The target was a bacterial cupin, with this sequence: MAEERRFKITDFADIPAVPCPCGMSRRAFAESSGGRISFHVVEISTDARMHYHKNHIEIYYILEGSGFLEVDGEKTAVKPGMSILIKEYCRHRSVGKLKIVNVSLPAFDPEDEWFD

The starting binder was an antibody Fv, numbered sequentially along each chain: VH: DVQLQESGPSLVKPSQTLSLTCSVTGDLKDFLGASWIRKFPGNRLEYMGYVLYSGDIDYNPSLKSRISITRDTSKNQYYLDLNSVTTEDTATYYCANEYLEYWGQGTLVTVSA VL: DIVLTQSPATLSVTPGNSVSLSCRASQSIMNFLHWYQQKSHESPRLLIKFASTLESGIPSRFSGSGSGTDFTLSINSVETEDFGMYFCQQAIKLPFTFGGGTKLEIK

The two are predicted to dock like this:
């Protein structure tokens, strides 16, 4: 069988944005990681709905903007350079106009999004 | 770039509702919403809560169900209602942006029979 | 709620001397601390944001330092227009909270 490359390089400017509940998302690495991760650049522009995931963790890194992250009933201010770990079952949503990196471990599953 | 100005009555009777308006003008490109803060006699400051242009709200638990903060985005106006006031609600009331970077001039509200 | 404790409550100084004002938080607020000045009959004026960033238009004799729980506002060579109240505010977690203030007065 052919030798698989042990790396992948992507410019997110070349990835088409797709709609998501809070704005627009560009996504990579879900298939090329074998489902172990997915990497998202998300532009948040609308009201975010409080939600949680049962089967993955998320890491947010704030690229641009300002706002709040509401996590398990606490609203915490965020600014560029902050990183946030969100574990399974943690209710969360973003508030404000933000551009973030969102890494999902394992890869994002659109059917694994739950609401109270 | 952003100017905020409070308006409303300066005297309110106990048990009534205190109602104030914050009018916002200027460059609103990065303005997400309005916060209300009050300063009591004796220089104590209390954050009351916010409403964002999106409609998102957050209220100080100390004010529980007495407070309502609303907005009219077509007028760039933000409103504070504080129900069932007592003389302990006598304070100077300020509006500000969501991060308290820009403040209005403040308006003194006295609660007195 | 995050409690901010300012000290001293009152600080008397001769113009030209330097002073430091303290603000202590009940838990870590990282660098999410703002400093305000308020003179009589005026609204609060933002001096320092994020512990150490000087707001535009504020004289360079003002500076801020600290992170976590212990913060300091310093005024190098106090001028007569600097007398008034100084408040710290934590800006990381709602509800935002303020310190009790330090009154800077002429000696």
């Amino acid at each position: 069988m052919a030798e698989e490359r042990r790396f992948k390089i992507t410019d997110f400017a070349d990835i088409p944005a797709v709609p998501c509940p809070c704005g627009m998302s560009r996504r990579a690495f879900a298939e090329s990681s074998g489902g172990r991760i997915s990497f998202h650049v998300v532009e948040i522009s609308t009201d975010a709905r409080m939600h949680y995931h049962k089967n993955h963790i998320e890491i947010y890194y704030i690229l641009e903007g300002s706002g709040f992250l509401e996590v398990d009933g606490e609203k915490t201010a965020v600014k560029p350079g902050m990183s946030i770990l969100i574990k399974e079952y943690c209710r969360h949503r973003s508030v404000g106009k933000l551009k973030i990196v969102n890494v999902s471990l394992p890869a994002f599953d659109p059917e694994d999004e739950w609401f109270d | 770039d952003v100017q905020l100005q409070e308006s409303g009555p300066s005297l309110v009777k106990p048990s009534q509702t205190l109602s104030l308006t914050c009018s916002v003008t200027g460059d609103l490109k990065d303005f997400l919403g309005a916060s209300w803060i009050r300063k009591f006699p004796g220089n104590r400051l209390e954050y009351m809560g916010y409403v964002l242009y999106s409609g998102d709200i957050d209220y100080n638990p100390s004010l529980k169900s007495r407070i309502s903060i609303t907005r009219d985005t077509s007028k760039n106006q933000y409103y504070l209602d504080l129900n069932s006031v007592t003389t302990e609600d006598t304070a100077t009331y300020y509006c500000a942006n969501e991060y308290l970077e820009y403040w209005g001039q403040g308006t003194l509200v006295t609660v007195s029979a | 709620d995050i409690v901010l404790t300012q000290s001293p409550a009152t600080l008397s100084v001769t113009p030209g001397n330097s002073v430091s004002l303290s603000c202590r938080a009940s838990q870590s607020i990282m660098n999410f601390l703002h400093w305000y000045q308020q003179k009589s009959h005026e609204s609060p004026r933002l001096l320092i944001k994020f512990a150490s960033t000087l707001e535009s238009g504020i004289p360079s004799r003002f500076s801020g330092s600290g992170s976590g729980t212990d913060f300091t506002l310093s005024i190098n060579s106090v001028e007569t227009e600097d007398f008034g109240m100084y408040f710290c505010q934590q800006a990381i977690k709602l509800p935002f909270t303020f310190g009790g203030g330090t009154k800077l007065e002429i000696k």

All the structures and outcomes here were computed rather than measured, and real binding may differ.

The first mutant, VL F50W, was compared with the template, meaning the best design so far, and its predicted binding was judged equivalent. Either ring in CDR-L2 lay against target K79, and a new hydrogen bond from VH Y99 to the backbone of target V78 brought no evident benefit.

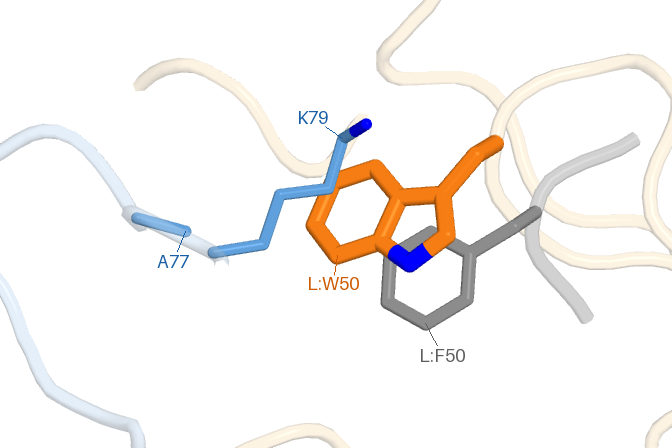
VL F50W is shown near target A77 and K79, with the old side chain gray, the new one orange and the target blue. Dashes in these pictures mark polar contacts in a single prediction; some don't hold up in repeat predictions, and the text doesn't count them.

When VH L32S, Y50H and S54T were applied together, binding was predicted to go down. The histidine in CDR-H2 still touched target F68 but lacked the tyrosine's hydrogen bond to target K75, and VH I57 and VL L94 lost their backbone bonds to that lysine. A looser hold on it was a plausible cause.

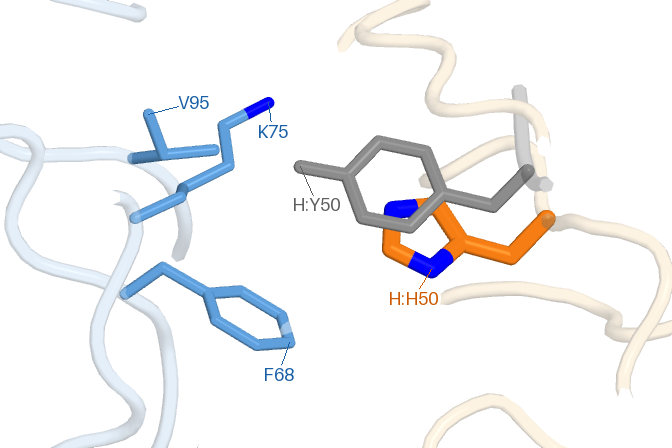
VH Y50H is shown with target F68, K75 and V95.

One would have expected the next mutant, VH D56Y with VL L94I, to bind far more weakly than the template. The aspartate had formed salt bridges with target K75 and R93, while the leucine had rested on target F68 and K75. Losing the charge may have mattered, but the mutant could not be placed reliably, so its contacts were unknown.

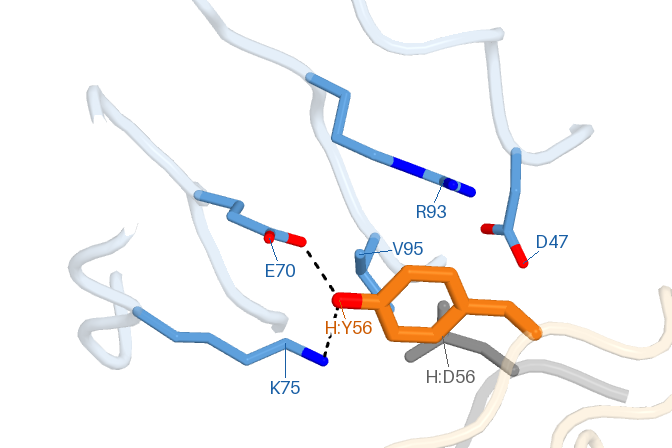
VH D56Y is shown with target D47, E70, K75, R93 and V95.

The edits VH L32Y and VL L94F reduced predicted affinity. VH residue 32 only grazed the target before and after. In CDR-L3, however, the phenylalanine lost the leucine's contact with target F68 and its backbone bond to target K75, which suggested that a ring fitted poorly there.

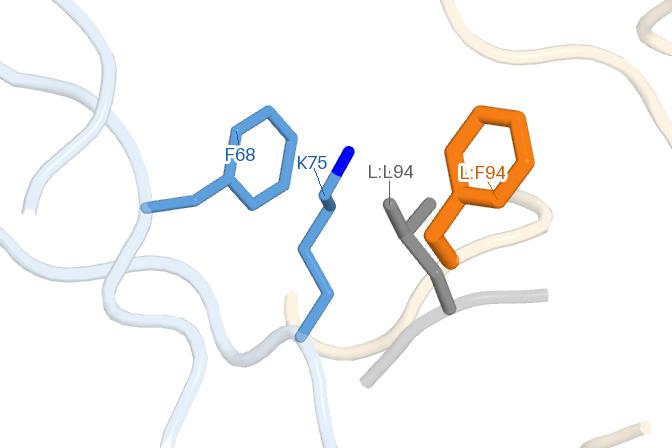
VL L94F is shown with target F68 and K75.

Versus the template, VH D58E with VL N31I was predicted to be much the weaker binder. The glutamate kept the salt bridge to target K75, and the isoleucine settled against target K79, but VH I57 and VL L94 lost their backbone bonds to K75. Perhaps the longer acid displaced that lysine, though neither edit was tested alone.

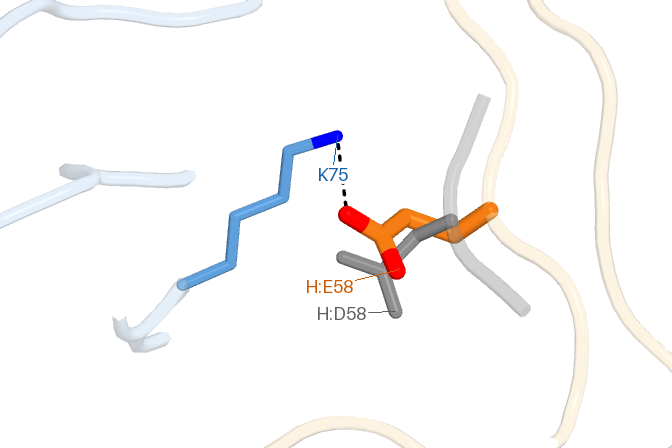
VH D58E is shown with target K75.

Next came VH Y50Q with VL F32W, and modelled binding was judged equivalent. The glutamine made no hydrogen bond to target K75, which also lost its bond from VH I57 and its salt bridge with VH D58. The larger ring in CDR-L1 reached target V78, possibly offsetting those losses.

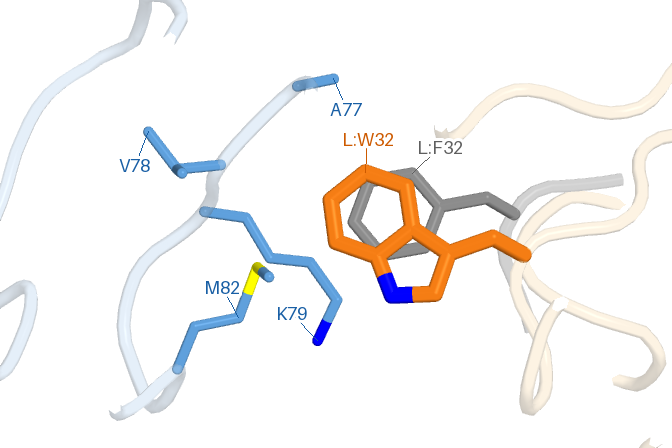
VL F32W is shown with target A77, V78, K79 and M82.

With VH A34V and VL I92L applied, predicted binding went up, and this mutant became the template. The leucine in CDR-L3 kept the backbone bond to target A77 and added packing against target T76. VH residue 34 made no lasting contact in either form, though an indirect contribution remained possible.

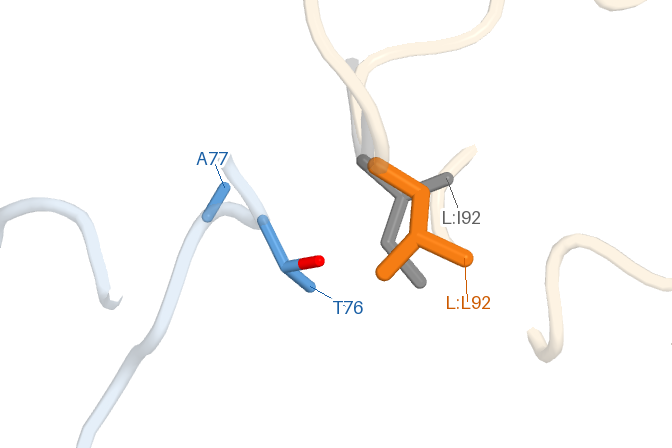
VL I92L is shown with target T76 and A77.

The mutant VH D58Q was expected to bind more weakly than that template. The aspartate's packing and salt bridge with target K75 gave way to a hydrogen bond from a neutral amide. Since this edit stood alone, it pointed to the value of a negative charge beside the lysine.

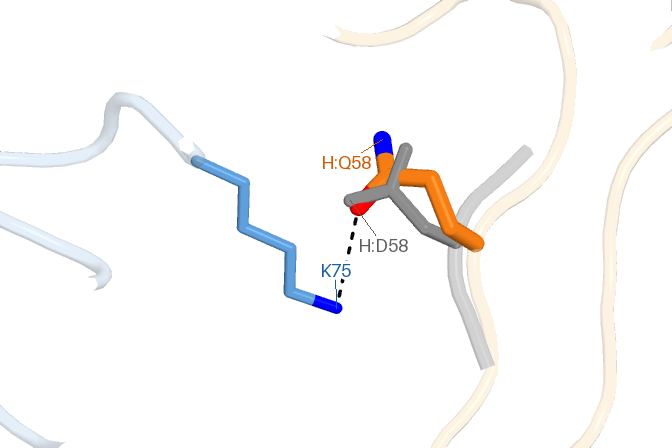
VH D58Q is shown with target K75.

The edit VH L32F, in CDR-H1, was neutral for predicted affinity. Both side chains leaned on target K97, so the ring found no new partner, and VH Y99 slipped away from target S66.

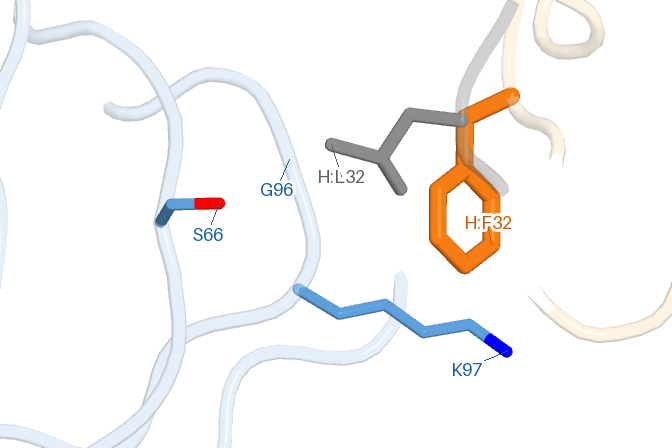
VH L32F is shown with target S66, G96 and K97.

Versus the template, VH Y99F was predicted to be the stronger binder, and it was carried forward. This CDR-H3 ring still lay across target S66, G67 and F68, but gave up its hydrogen bond to the G67 backbone. Burying a hydroxyl means stripping water from it, and that bond may not have repaid the cost.

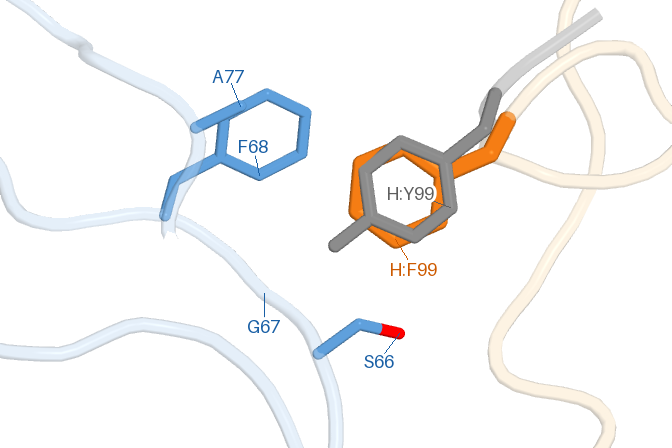
VH Y99F is shown with target S66, G67, F68 and A77.

The following mutant combined VH D30N, VH E98T and VL F50D. Its computed binding was judged better, and it became the template. VL D50 added a salt bridge to target K79, where the phenylalanine had offered only packing, and VL N31 gained a hydrogen bond to the same lysine. VH T98 reached target F68, which the glutamate had not, while VH residue 30 stayed out of contact. Either the charge pairing or the new packing could have helped.

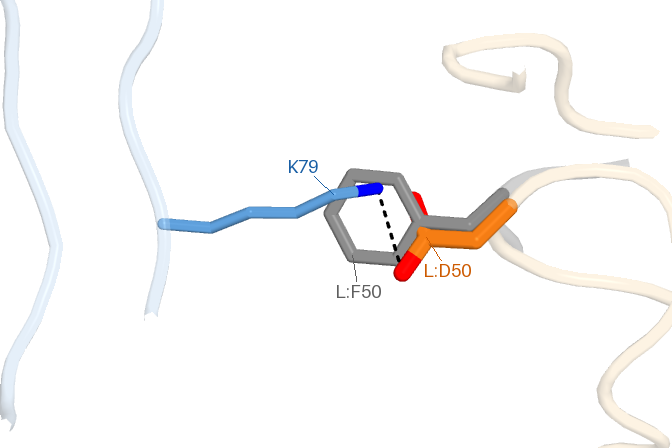
VL F50D is shown with target K79.

When VH S54R, VH D56E and VL F32Y were applied, modelled binding went down. The arginine gained a salt bridge to target D47, and the tyrosine kept the phenylalanine's contacts. The glutamate still paired with target K75 and R93 but also approached target D47 and E70, so repulsion between acids was a likely cost. VL D50 also lost its packing against target K79.

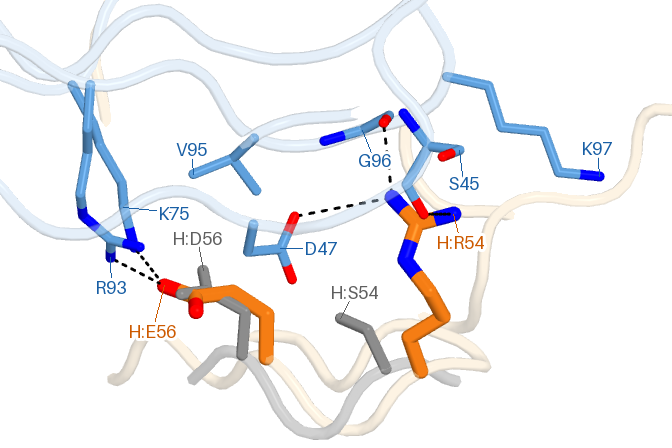
VH D56E and S54R are shown with target residues including D47, K75, R93 and V95.

One would have expected VH L52F to bind about as tightly as the template. The leucine in CDR-H2 had only brushed target V95, whereas the ring pressed against both V95 and F68 of the target. The contacts did not explain why this brought no gain.

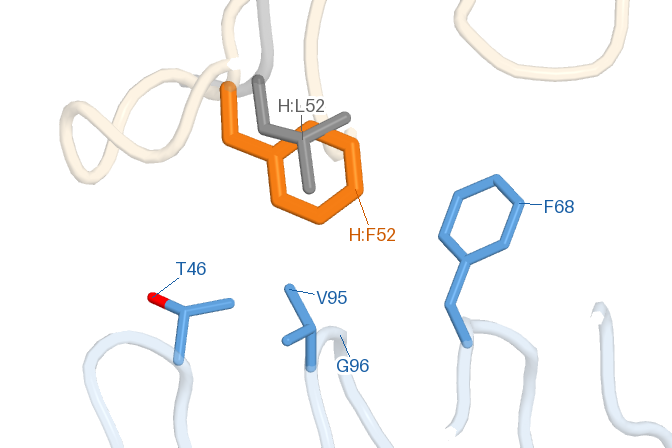
VH L52F is shown with target T46, F68, V95 and G96.

The edits VH K29T, VH N30D and VL L92I left predicted affinity about the same. VH residue 29 bonded to target K97 through its backbone with either side chain, and VH residue 30 remained clear of the target. The restored isoleucine now touched target T76 too, so that contact did not require leucine.

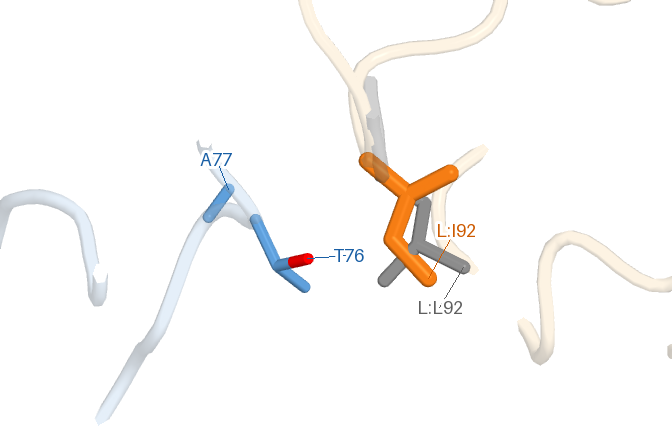
VL L92I is shown with target T76 and A77.

Against the template, the mutant with VL F32W, A91T and L92G was the weaker predicted binder. The tryptophan again reached target V78, and VL residue 91 still only skimmed target A77. The glycine lost both the packing on target T76 and the backbone bond to A77, while neighbouring VL K93 and L94 lost bonds to target E74 and K75. Glycine's flexibility may have loosened CDR-L3.

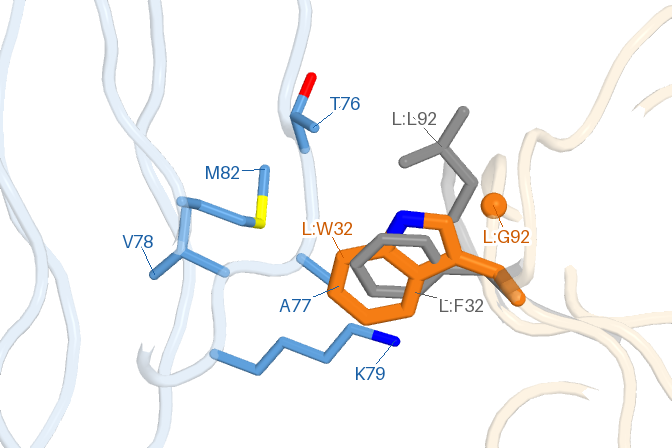
VL F32W and L92G are shown with target T76, A77, V78, K79 and M82.

VH Y50R with VH T98I was then set against the template, and its predicted binding was judged far worse. The isoleucine kept contact with target F68, but the arginine hardly reached that ring. Target K75 lost its bonds to VH residues 50, 56 and 57, plausibly because a positive charge had arrived beside it.

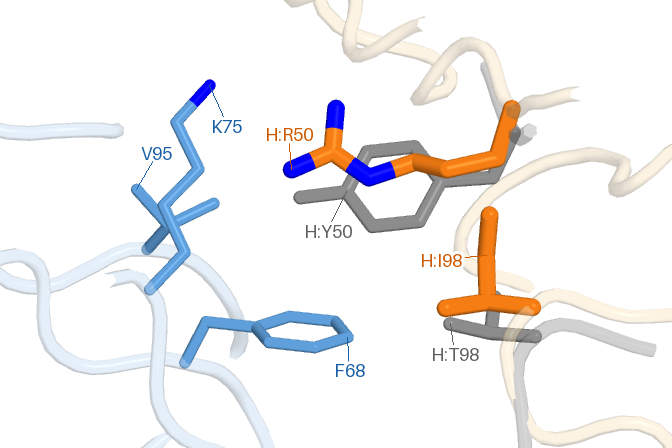
VH Y50R and T98I are shown with target F68, K75 and V95.

With VH S54R applied alone, predicted binding stayed flat. Where the serine had no stable contact, the arginine paired with target D47 and bonded to the backbone of target S45 and G96. The cost of immobilising a long side chain may have cancelled those gains. This also suggested that the earlier decline with this edit owed more to its companions.

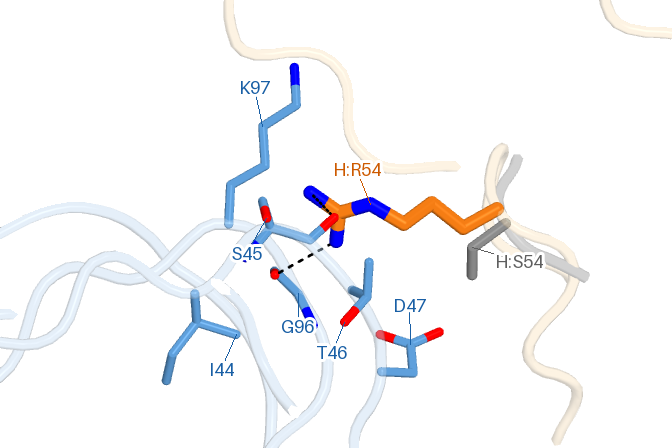
VH S54R is shown with target residues including S45, D47 and G96.

The mutant with VH L32V, VL F32Y and VL D50G was expected to bind far more weakly. The valine only grazed target G96, where the leucine had packed, and the tyrosine preserved the old ring's contacts. The glycine gave up both packing and the salt bridge with target K79, probably the largest cost, though it was not isolated.

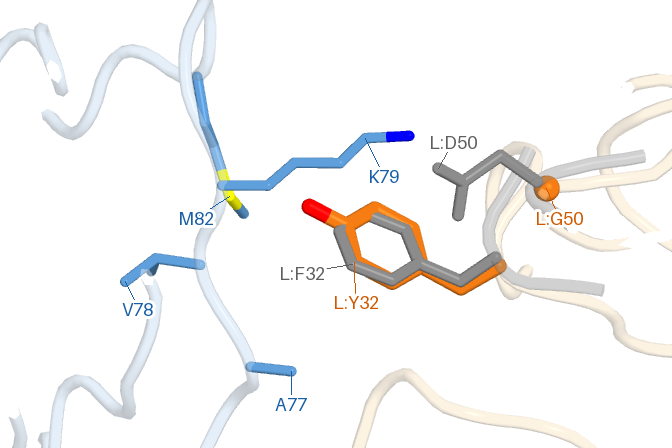
VL F32Y and D50G are shown with target A77, V78, K79 and M82.

So the best design carried VH D30N, A34V, E98T and Y99F, with VL F50D and I92L. Its interface was modelled with confidence, and it was predicted to bind far better than the start: VH: DVQLQESGPSLVKPSQTLSLTCSVTGDLKNFLGVSWIRKFPGNRLEYMGYVLYSGDIDYNPSLKSRISITRDTSKNQYYLDLNSVTTEDTATYYCANTFLEYWGQGTLVTVSA VL: DIVLTQSPATLSVTPGNSVSLSCRASQSIMNFLHWYQQKSHESPRLLIKDASTLESGIPSRFSGSGSGTDFTLSINSVETEDFGMYFCQQALKLPFTFGGGTKLEIK

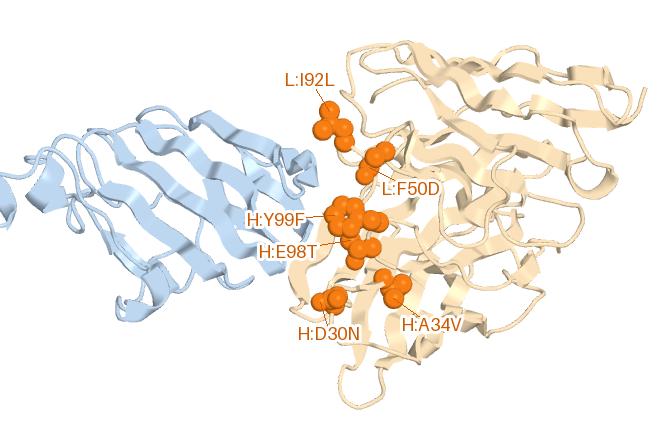
The whole final complex is shown with the target pale blue, the binder pale orange and the changed side chains as orange spheres.

What, then, did this target want? The predictions favored short acids facing its basic residues: VH D56 and D58 at target K75, with VH D56 also reaching target R93, and VL D50 at the target's loop residue K79. Around target F68 they favored uncharged packing, from VH Y50, T98 and F99 and from VL L94 and F96, with phenylalanine preferred to tyrosine at VH 99. The favored design also kept an aromatic ring at VL 32 against target A77, K79 and M82, and aliphatic residues at VL 92 and 94, whose backbones bonded to the target strand at A77 and K75.

The predictions disfavored neutralising VH D58. On the less certain evidence of combined edits, they also argued against lengthening either VH acid, putting a positive charge at VH 50, replacing VL L94, or placing glycine at VL 50 or 92. Larger side chains at VH 32, 52 and 54 earned no predicted gain on their own, even when they added contacts.